Antibody Fv variants against a DinB family protein

The target is a DinB family protein from Bacillales: MSVILALTVSFCLTVTHAWLGSFVLSKTSSPLLTKEVIQTMQVGDIERYFQEADRYVEEVIESFTDTFDELIEKEPSWKANGQVIGKTPRQLLIHSITHEFHHKGQIVAMLRLLNHTPENTDILVLE

The starting Fv, with heavy (HC) and light (LC) chains each numbered sequentially: VH: EVQLVQSGAEVKKPGSSVKVSCKASGGTFRDYAISWVRQAPGQGLEWMGAILPIRGTPNYAQKFQGRVTITADESTSTAYMELSSLRSEDTAVYYCARNYLSFPVLGYWGQGTLVTVSS VL: NFMLTQPHSVSESPGKTVTISCTRSSGNILFEGVQWYQQRPGSAPTTVIYENNKRFSGVPDRFSGSIDSSSNSASLTISGLKTEDEADYYCQSYDFTSDALIFGGGTKLTVL

Co-folded model of the target and the binder:
Amino acid sequence: MSVILALTVSFCLTVTHAWLGSFVLSKTSSPLLTKEVIQTMQVGDIERYFQEADRYVEEVIESFTDTFDELIEKEPSWKANGQVIGKTPRQLLIHSITHEFHHKGQIVAMLRLLNHTPENTDILVLE
Amino acid sequence: EVQLVQSGAEVKKPGSSVKVSCKASGGTFRDYAISWVRQAPGQGLEWMGAILPIRGTPNYAQKFQGRVTITADESTSTAYMELSSLRSEDTAVYYCARNYLSFPVLGYWGQGTLVTVSS
Amino acid sequence: NFMLTQPHSVSESPGKTVTISCTRSSGNILFEGVQWYQQRPGSAPTTVIYENNKRFSGVPDRFSGSIDSSSNSASLTISGLKTEDEADYYCQSYDFTSDALIFGGGTKLTVL
Repeated sequence: MSVILALTVSFCLTVTHAWLGSFVLSKTSSPLLTKEVIQTMQVGDIERYFQEADRYVEEVIESFTDTFDELIEKEPSWKANGQVIGKTPRQLLIHSITHEFHHKGQIVAMLRLLNHTPENTDILVLE
Repeated sequence: EVQLVQSGAEVKKPGSSVKVSCKASGGTFRDYAISWVRQAPGQGLEWMGAILPIRGTPNYAQKFQGRVTITADESTSTAYMELSSLRSEDTAVYYCARNYLSFPVLGYWGQGTLVTVSS
Repeated sequence: NFMLTQPHSVSESPGKTVTISCTRSSGNILFEGVQWYQQRPGSAPTTVIYENNKRFSGVPDRFSGSIDSSSNSASLTISGLKTEDEADYYCQSYDFTSDALIFGGGTKLTVL
């Protein structure tokens, strides 16, 4: 497995796991992958990390419709500074989707450079 | 300080329903998940489901889907678990627990509510 | 769903060290944190270890948690064993597929 691919996937999904998975949904308190985990990831682990991110986005969209603009005030679990911050689900959803869209383009570009055979592109990743 | 106080013990007949309450104090109620965990006499802990009040939609263990209803009332900082179609096998102590940092970490526990289903 | 397998019972003398194992049947144990709970007879559970190796507030440092990724298992280690440590101990983790919390079967610790 390419460590470069695993690192890029981690960067792509970090914002979603941290802000949606941990801060909004409270599904995890350790949303960030460590260097040690990234170096040992298999294809199935990468696939699961994407599935987790997709489900977090879906859950926020489906479950927070009436509370999208309500402030969540708590300490982010991955920052050990003791600072309580306030964010709304809407702010974090927009930030996470924009961040994921940007990095999907980078991943597609990397796959083309590595194998020169594009496939499974979607309308959200413009070529 | 986070504290969870549950309603008192109940004795129920088979086929009826029970509704257990869990009043939370300390912290911001709507931002933290409340899980329900039961323990039959001499048995281990069994997760039943949870609710995150700001999300509003509970999630349930597959075993209890269709029989359990978990709700939260933000105005009283109280979560509820209702189990229907009671059977003698539902005799257990029912605990509520509030998460610490994340949903999977059950940091704070209620005192437990004994529900006895007698035939 | 995965299962968490614990020994039914362990025993050891006061002052000694005991280790309670918790083996995950499928999926990488490193990705979901493992929690450990203590339950004394007649009492509600209390939280001892969260996220593999972090002690909950008020828990003595003679309690520690660890992960062995090669065996896909977690361990709770109690050193300087005291009679007050006699309790049931449960490991627990999160199942992403079912969005559920999974408990191990529990281990009865006897201090003789």

All structures, and all effects of mutations on binding, are computed rather than measured.

Trial 1 makes HC D31T and Y32A. Asp31 grazes target Ser26 and Ile72 to Lys74, while Tyr32 just reaches Lys74. The pair is predicted to improve binding and becomes the working design. Thr31 stays peripheral and Ala32 has no stable contact, so the contacts leave the gain unexplained.

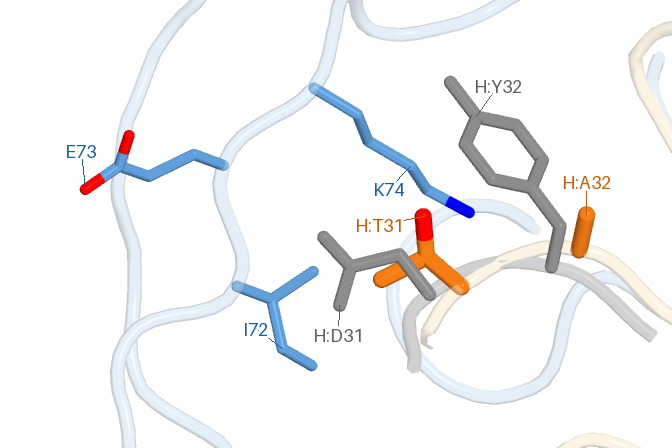
HC D31T and Y32A near target Ile72, Glu73 and Lys74, with old side chains gray, new ones orange and target residues blue. Throughout, dashed lines are the polar contacts of just the one model drawn; only those that persist from model to model count as bonds in the text.

Trial 2 combines HC S102R and LC F96Q. Ser102 rests on target Thr28 and Ser29, hydrogen bonding to the latter's backbone, and Phe96 lies along target Arg48, Gln51, Glu52 and Arg55. The result is computed to be strongly unfavorable and is dropped. Neither new residue can be placed reliably, leaving the cause uncertain.

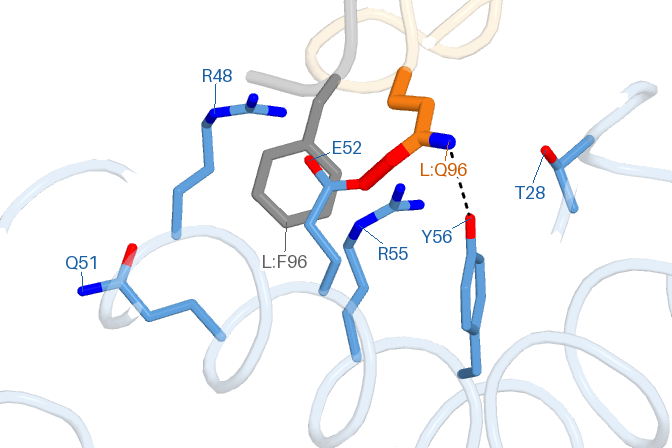
LC F96Q near target Arg48, Gln51, Glu52 and Arg55.

Trial 3 makes HC I54W and F103E. Ile54 contacts target Phe64 and Ile72, and Phe103 shares a backbone hydrogen bond with target Ser26. Predicted binding is essentially unchanged, so the working design stands. Trp54 keeps the same partners, while Glu103 keeps the backbone bond and adds a salt bridge to target Lys27. Extra bulk and charge apparently offer little, unless their effects cancel.

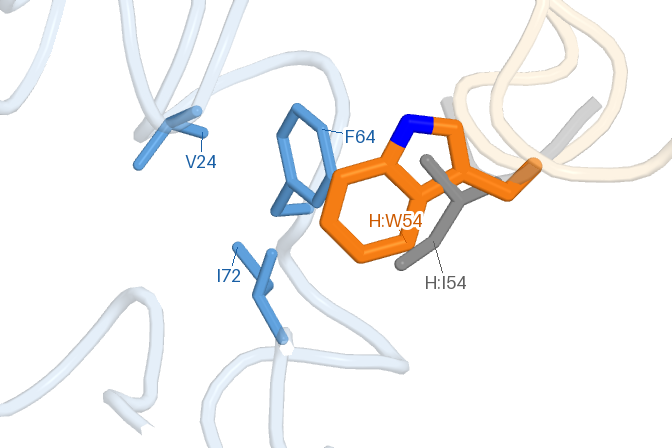
HC I54W near target Val24, Phe64 and Ile72.

Trial 4 introduces HC L101K and F103T. Leu101 sits against target Ser29, and Phe103 has its backbone bond to Ser26. The mutations are computed to be favorable and both are kept. Lys101 forms a salt bridge with target Glu75 and hydrogen bonds to the Lys79 backbone, while Thr103 meets target Ser77. Polar side chains probably suit this target loop better, though neither mutation is tested alone.

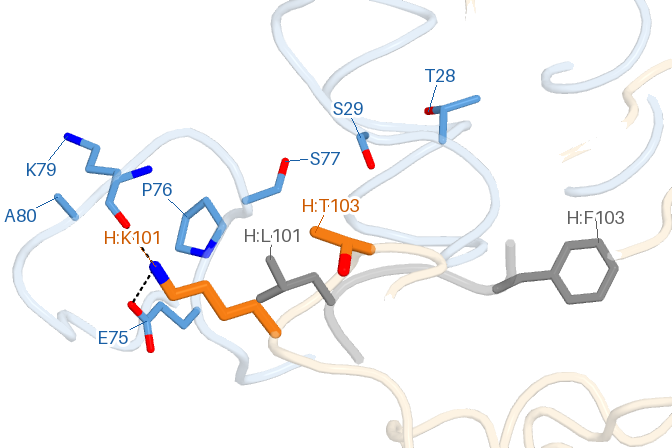
HC L101K and F103T near target Ser29, Glu75, Ser77 and Lys79.

Trial 5 pairs HC S102H with LC L30I. Ser102 now touches target Phe23 and hydrogen bonds with Ser22 and Glu75, and Leu30 contacts target Val37. This is predicted to impair binding greatly and is discarded. Ile30 retains Val37, but His102 trades serine's bonds for contact with target Lys74, suggesting that the ring is too large for serine's site.

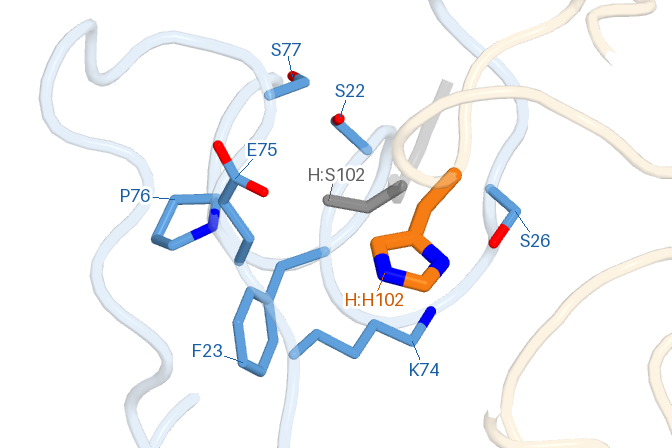
HC S102H near target Ser22, Phe23, Lys74 and Glu75.

Trial 6 makes LC E51N and F96Y. Glu51 touches target Ser29, while Phe96 covers target Glu52, Arg55 and Tyr56. The pair is computed to be unfavorable and is not kept. Asn51 hydrogen bonds with target Ser29 and Ser30, Tyr96 exchanges Tyr56 for Arg48, and HC Thr103 loses target Ser77. The shifted packing may outweigh the added bonds.

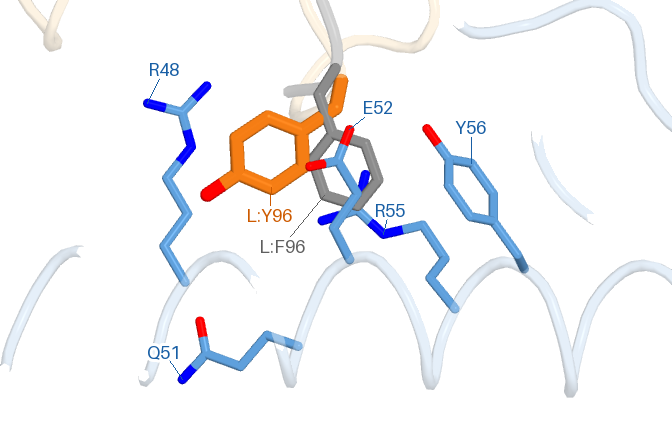
LC F96Y near target Arg48, Glu52, Arg55 and Tyr56.

Trial 7 couples LC F96Y with D99E. Phe96 lies on the same helix, and Asp99 forms a salt bridge with target Lys27, close to Glu59. The mutations are predicted to impair binding and are set aside. Tyr96 adds hydrogen bonds and Glu99 also pairs with target Arg55, but HC Arg55 loses its bridge to target Glu59, and LC Tyr94 its bond to target Arg55. New interactions seem to displace existing ones.

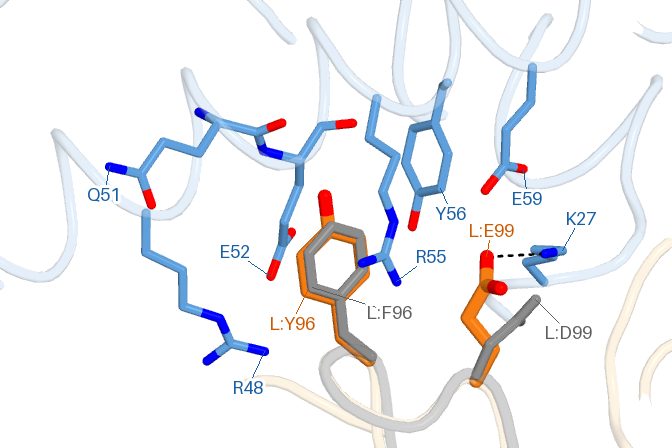
LC F96Y and D99E near target Lys27, Glu52, Arg55 and Glu59.

Trial 8 makes HC A32Y and T103S. Ala32 has no lasting contact, and Thr103 rests on target Ser77. The combination is computed to be favorable and becomes the working design. The restored Tyr32 lies against target Lys74 and bonds to the Glu75 backbone, HC Thr31 settles onto target Glu73 and Lys74, and Ser103 only skims the surface. Closer contact with this strand probably helps, though serine may contribute.

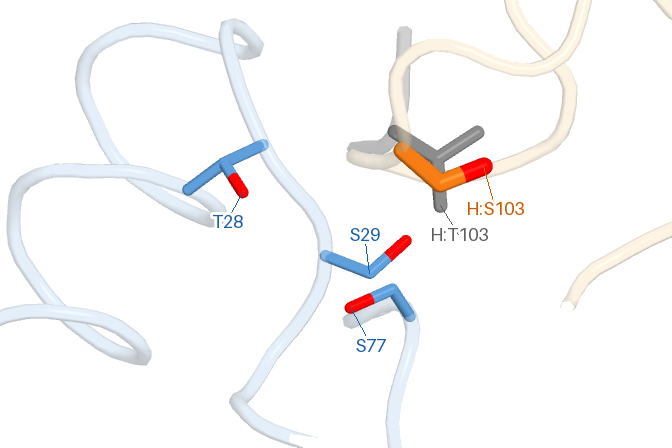
HC T103S near target Thr28, Ser29 and Ser77.

Trial 9 tests HC R55Y and LC D99K. HC Arg55 contacts target Leu25 and Phe64, hydrogen bonds to Ser63 and pairs with Glu59, while LC Asp99 pairs with target Lys27. The variant is predicted to impair binding severely and is dropped. Tyr55 retains only Ser63, and Lys99 bridges to Glu59 but sits near the positive Lys27. Lost packing and charge repulsion are both plausible causes.

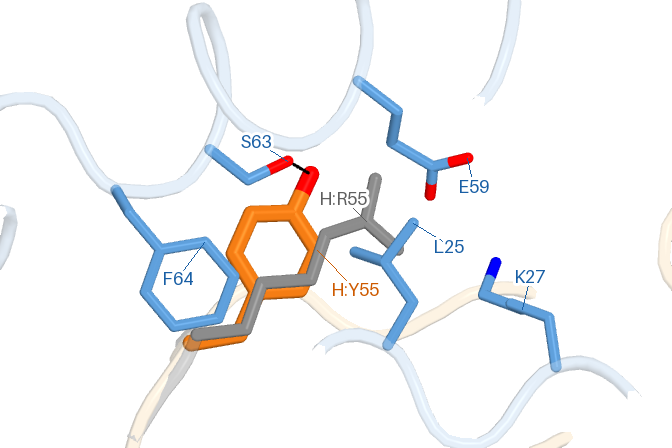
HC R55Y near target Leu25, Glu59, Ser63 and Phe64.

Trial 10 combines HC S103G and LC F96N. Ser103 brushes target Ser22, Thr28, Ser29 and Ser77, and Phe96 covers target Glu52, Arg55 and Tyr56. The computed effect is about neutral, and neither is adopted. Gly103 stays marginal, while Asn96 touches Glu52 and hydrogen bonds to Arg55 and Tyr56, perhaps compensating for the missing ring.

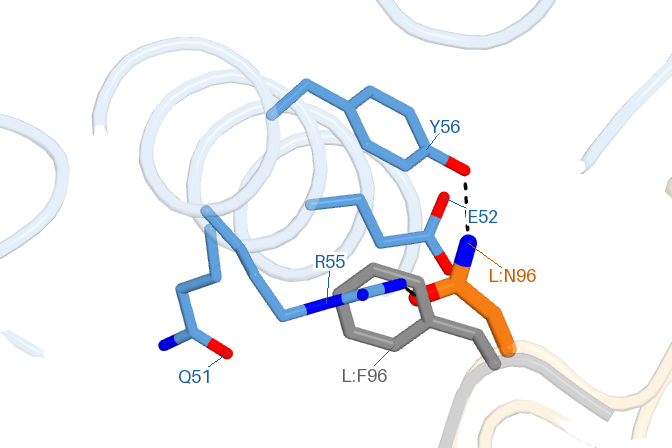
LC F96N near target Glu52, Arg55 and Tyr56.

Trial 11 makes HC Y32L and LC Y94T. Tyr32 engages target Lys74 and Glu75, and Tyr94 lies against target Lys27 and Thr28. This is computed to be unfavorable, so both tyrosines stay. Leu32 keeps Lys74 but cannot supply the bond to Glu75, and Thr94 hardly reaches Lys27. Either loss could account for the result.

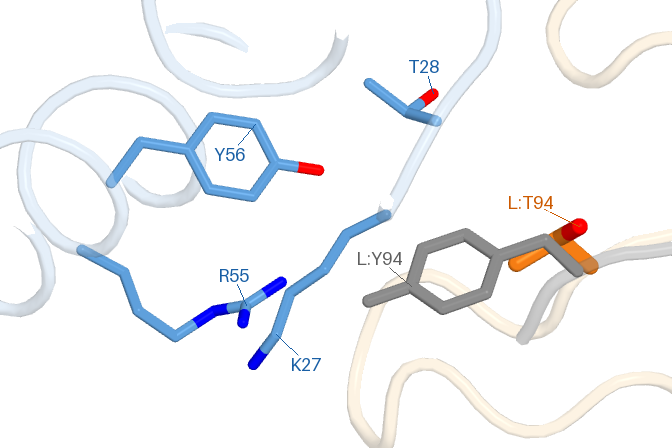
LC Y94T near target Lys27 and Thr28.

Trial 12 introduces LC Y94E and F96E, replacing the rings on target Lys27 and Thr28 and on the Glu52 helix. The mutations are predicted to impair binding and are not retained. Glu94 hydrogen bonds to target Ser29 instead, and Glu96 keeps only its backbone bond to target Arg55. These bonds probably cannot repay the lost packing.

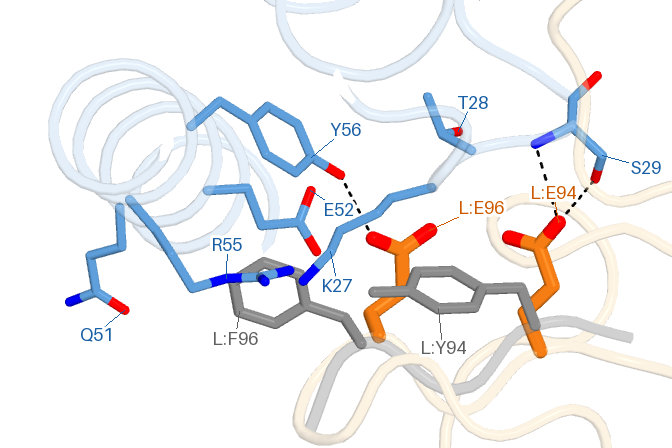
LC Y94E and F96E near target Lys27, Ser29, Glu52 and Arg55.

Trial 13 pairs HC L52W with LC Y94G. Leu52 contacts target Leu25, and Tyr94 contacts target Lys27 and Thr28. The change is computed to be highly unfavorable, and the working design stands. Trp52 merely grazes Leu25 and Ser26, and Gly94 has no consistent partner. Poor fit at one site may compound a gap at the other.

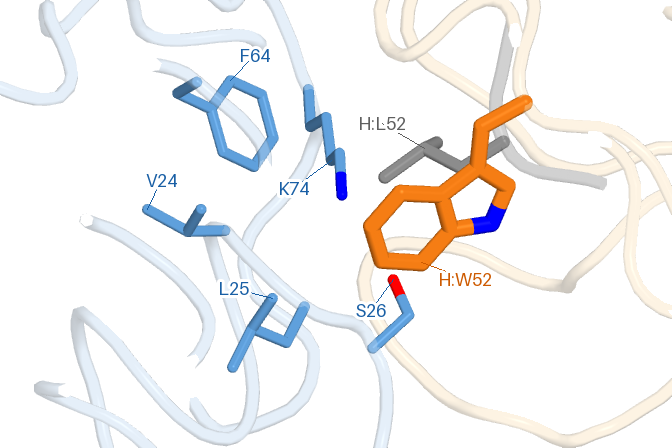
HC L52W near target Leu25 and Ser26.

Trial 14 makes HC R55Y and S102H. Arg55 engages target Leu25, Glu59, Ser63 and Phe64, while Ser102 hydrogen bonds with target Ser22, Glu75 and Ser77. Together they are predicted to impair binding sharply and are rejected. No dependable pose is available to explain this, but it agrees with the earlier variants carrying either mutation.

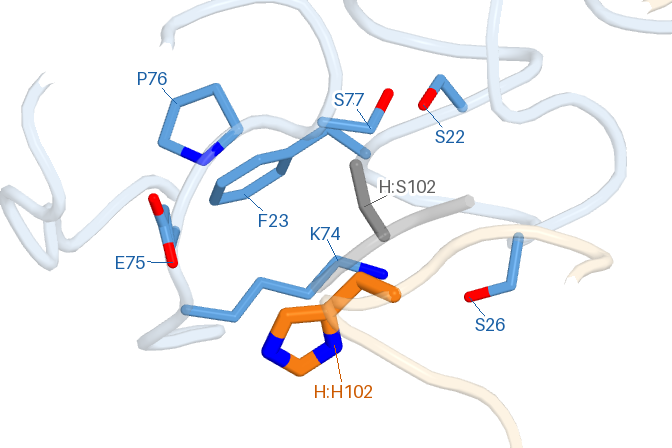
HC S102H near target Ser22, Glu75 and Ser77.

The best design overall comes from trial 8. It differs from the start by HC D31T, L101K and F103S, and is predicted to bind far better: VH: EVQLVQSGAEVKKPGSSVKVSCKASGGTFRTYAISWVRQAPGQGLEWMGAILPIRGTPNYAQKFQGRVTITADESTSTAYMELSSLRSEDTAVYYCARNYKSSPVLGYWGQGTLVTVSS VL: NFMLTQPHSVSESPGKTVTISCTRSSGNILFEGVQWYQQRPGSAPTTVIYENNKRFSGVPDRFSGSIDSSSNSASLTISGLKTEDEADYYCQSYDFTSDALIFGGGTKLTVL

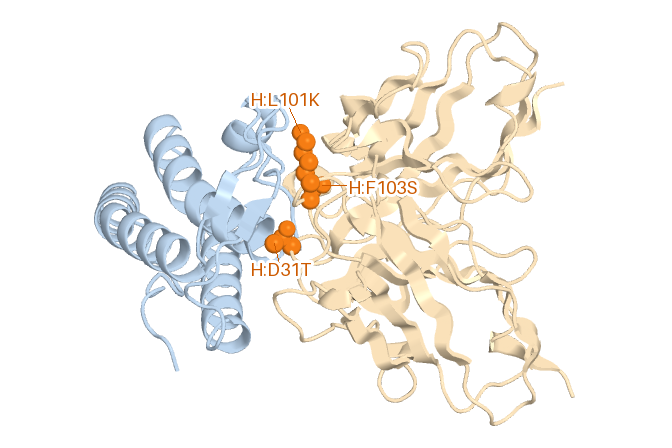
The final complex, with the target pale blue, the binder pale orange and side chains that differ from the start as orange spheres.

The predictions favor a binder that meets the target's Ile72 to Lys79 stretch with polar side chains: HC Thr31 and Tyr32 along the strand, Lys101 on the loop, and a small hydrogen-bonding Ser102 that also reaches target Ser22. They favor aliphatic HC Leu52 and Ile54 on target Leu25 and Phe64, with complementary charges from HC Arg55 to target Glu59 and from LC Asp99 to target Lys27. Aromatic LC Tyr94 suits target Lys27 and Thr28, and LC Phe96 suits the Glu52 helix, where asparagine also appears tolerated. HC 103 seems to need little side chain.

The predictions argue against bulk at HC 52 or 102, tyrosine at HC 55 or LC 96, removing the LC 94 ring, and lengthening or reversing the charged LC 99 side chain. Because mutations come in pairs, these preferences are inferences. Added hydrogen bonds and salt bridges often fail to improve predicted binding when existing contacts are lost in exchange.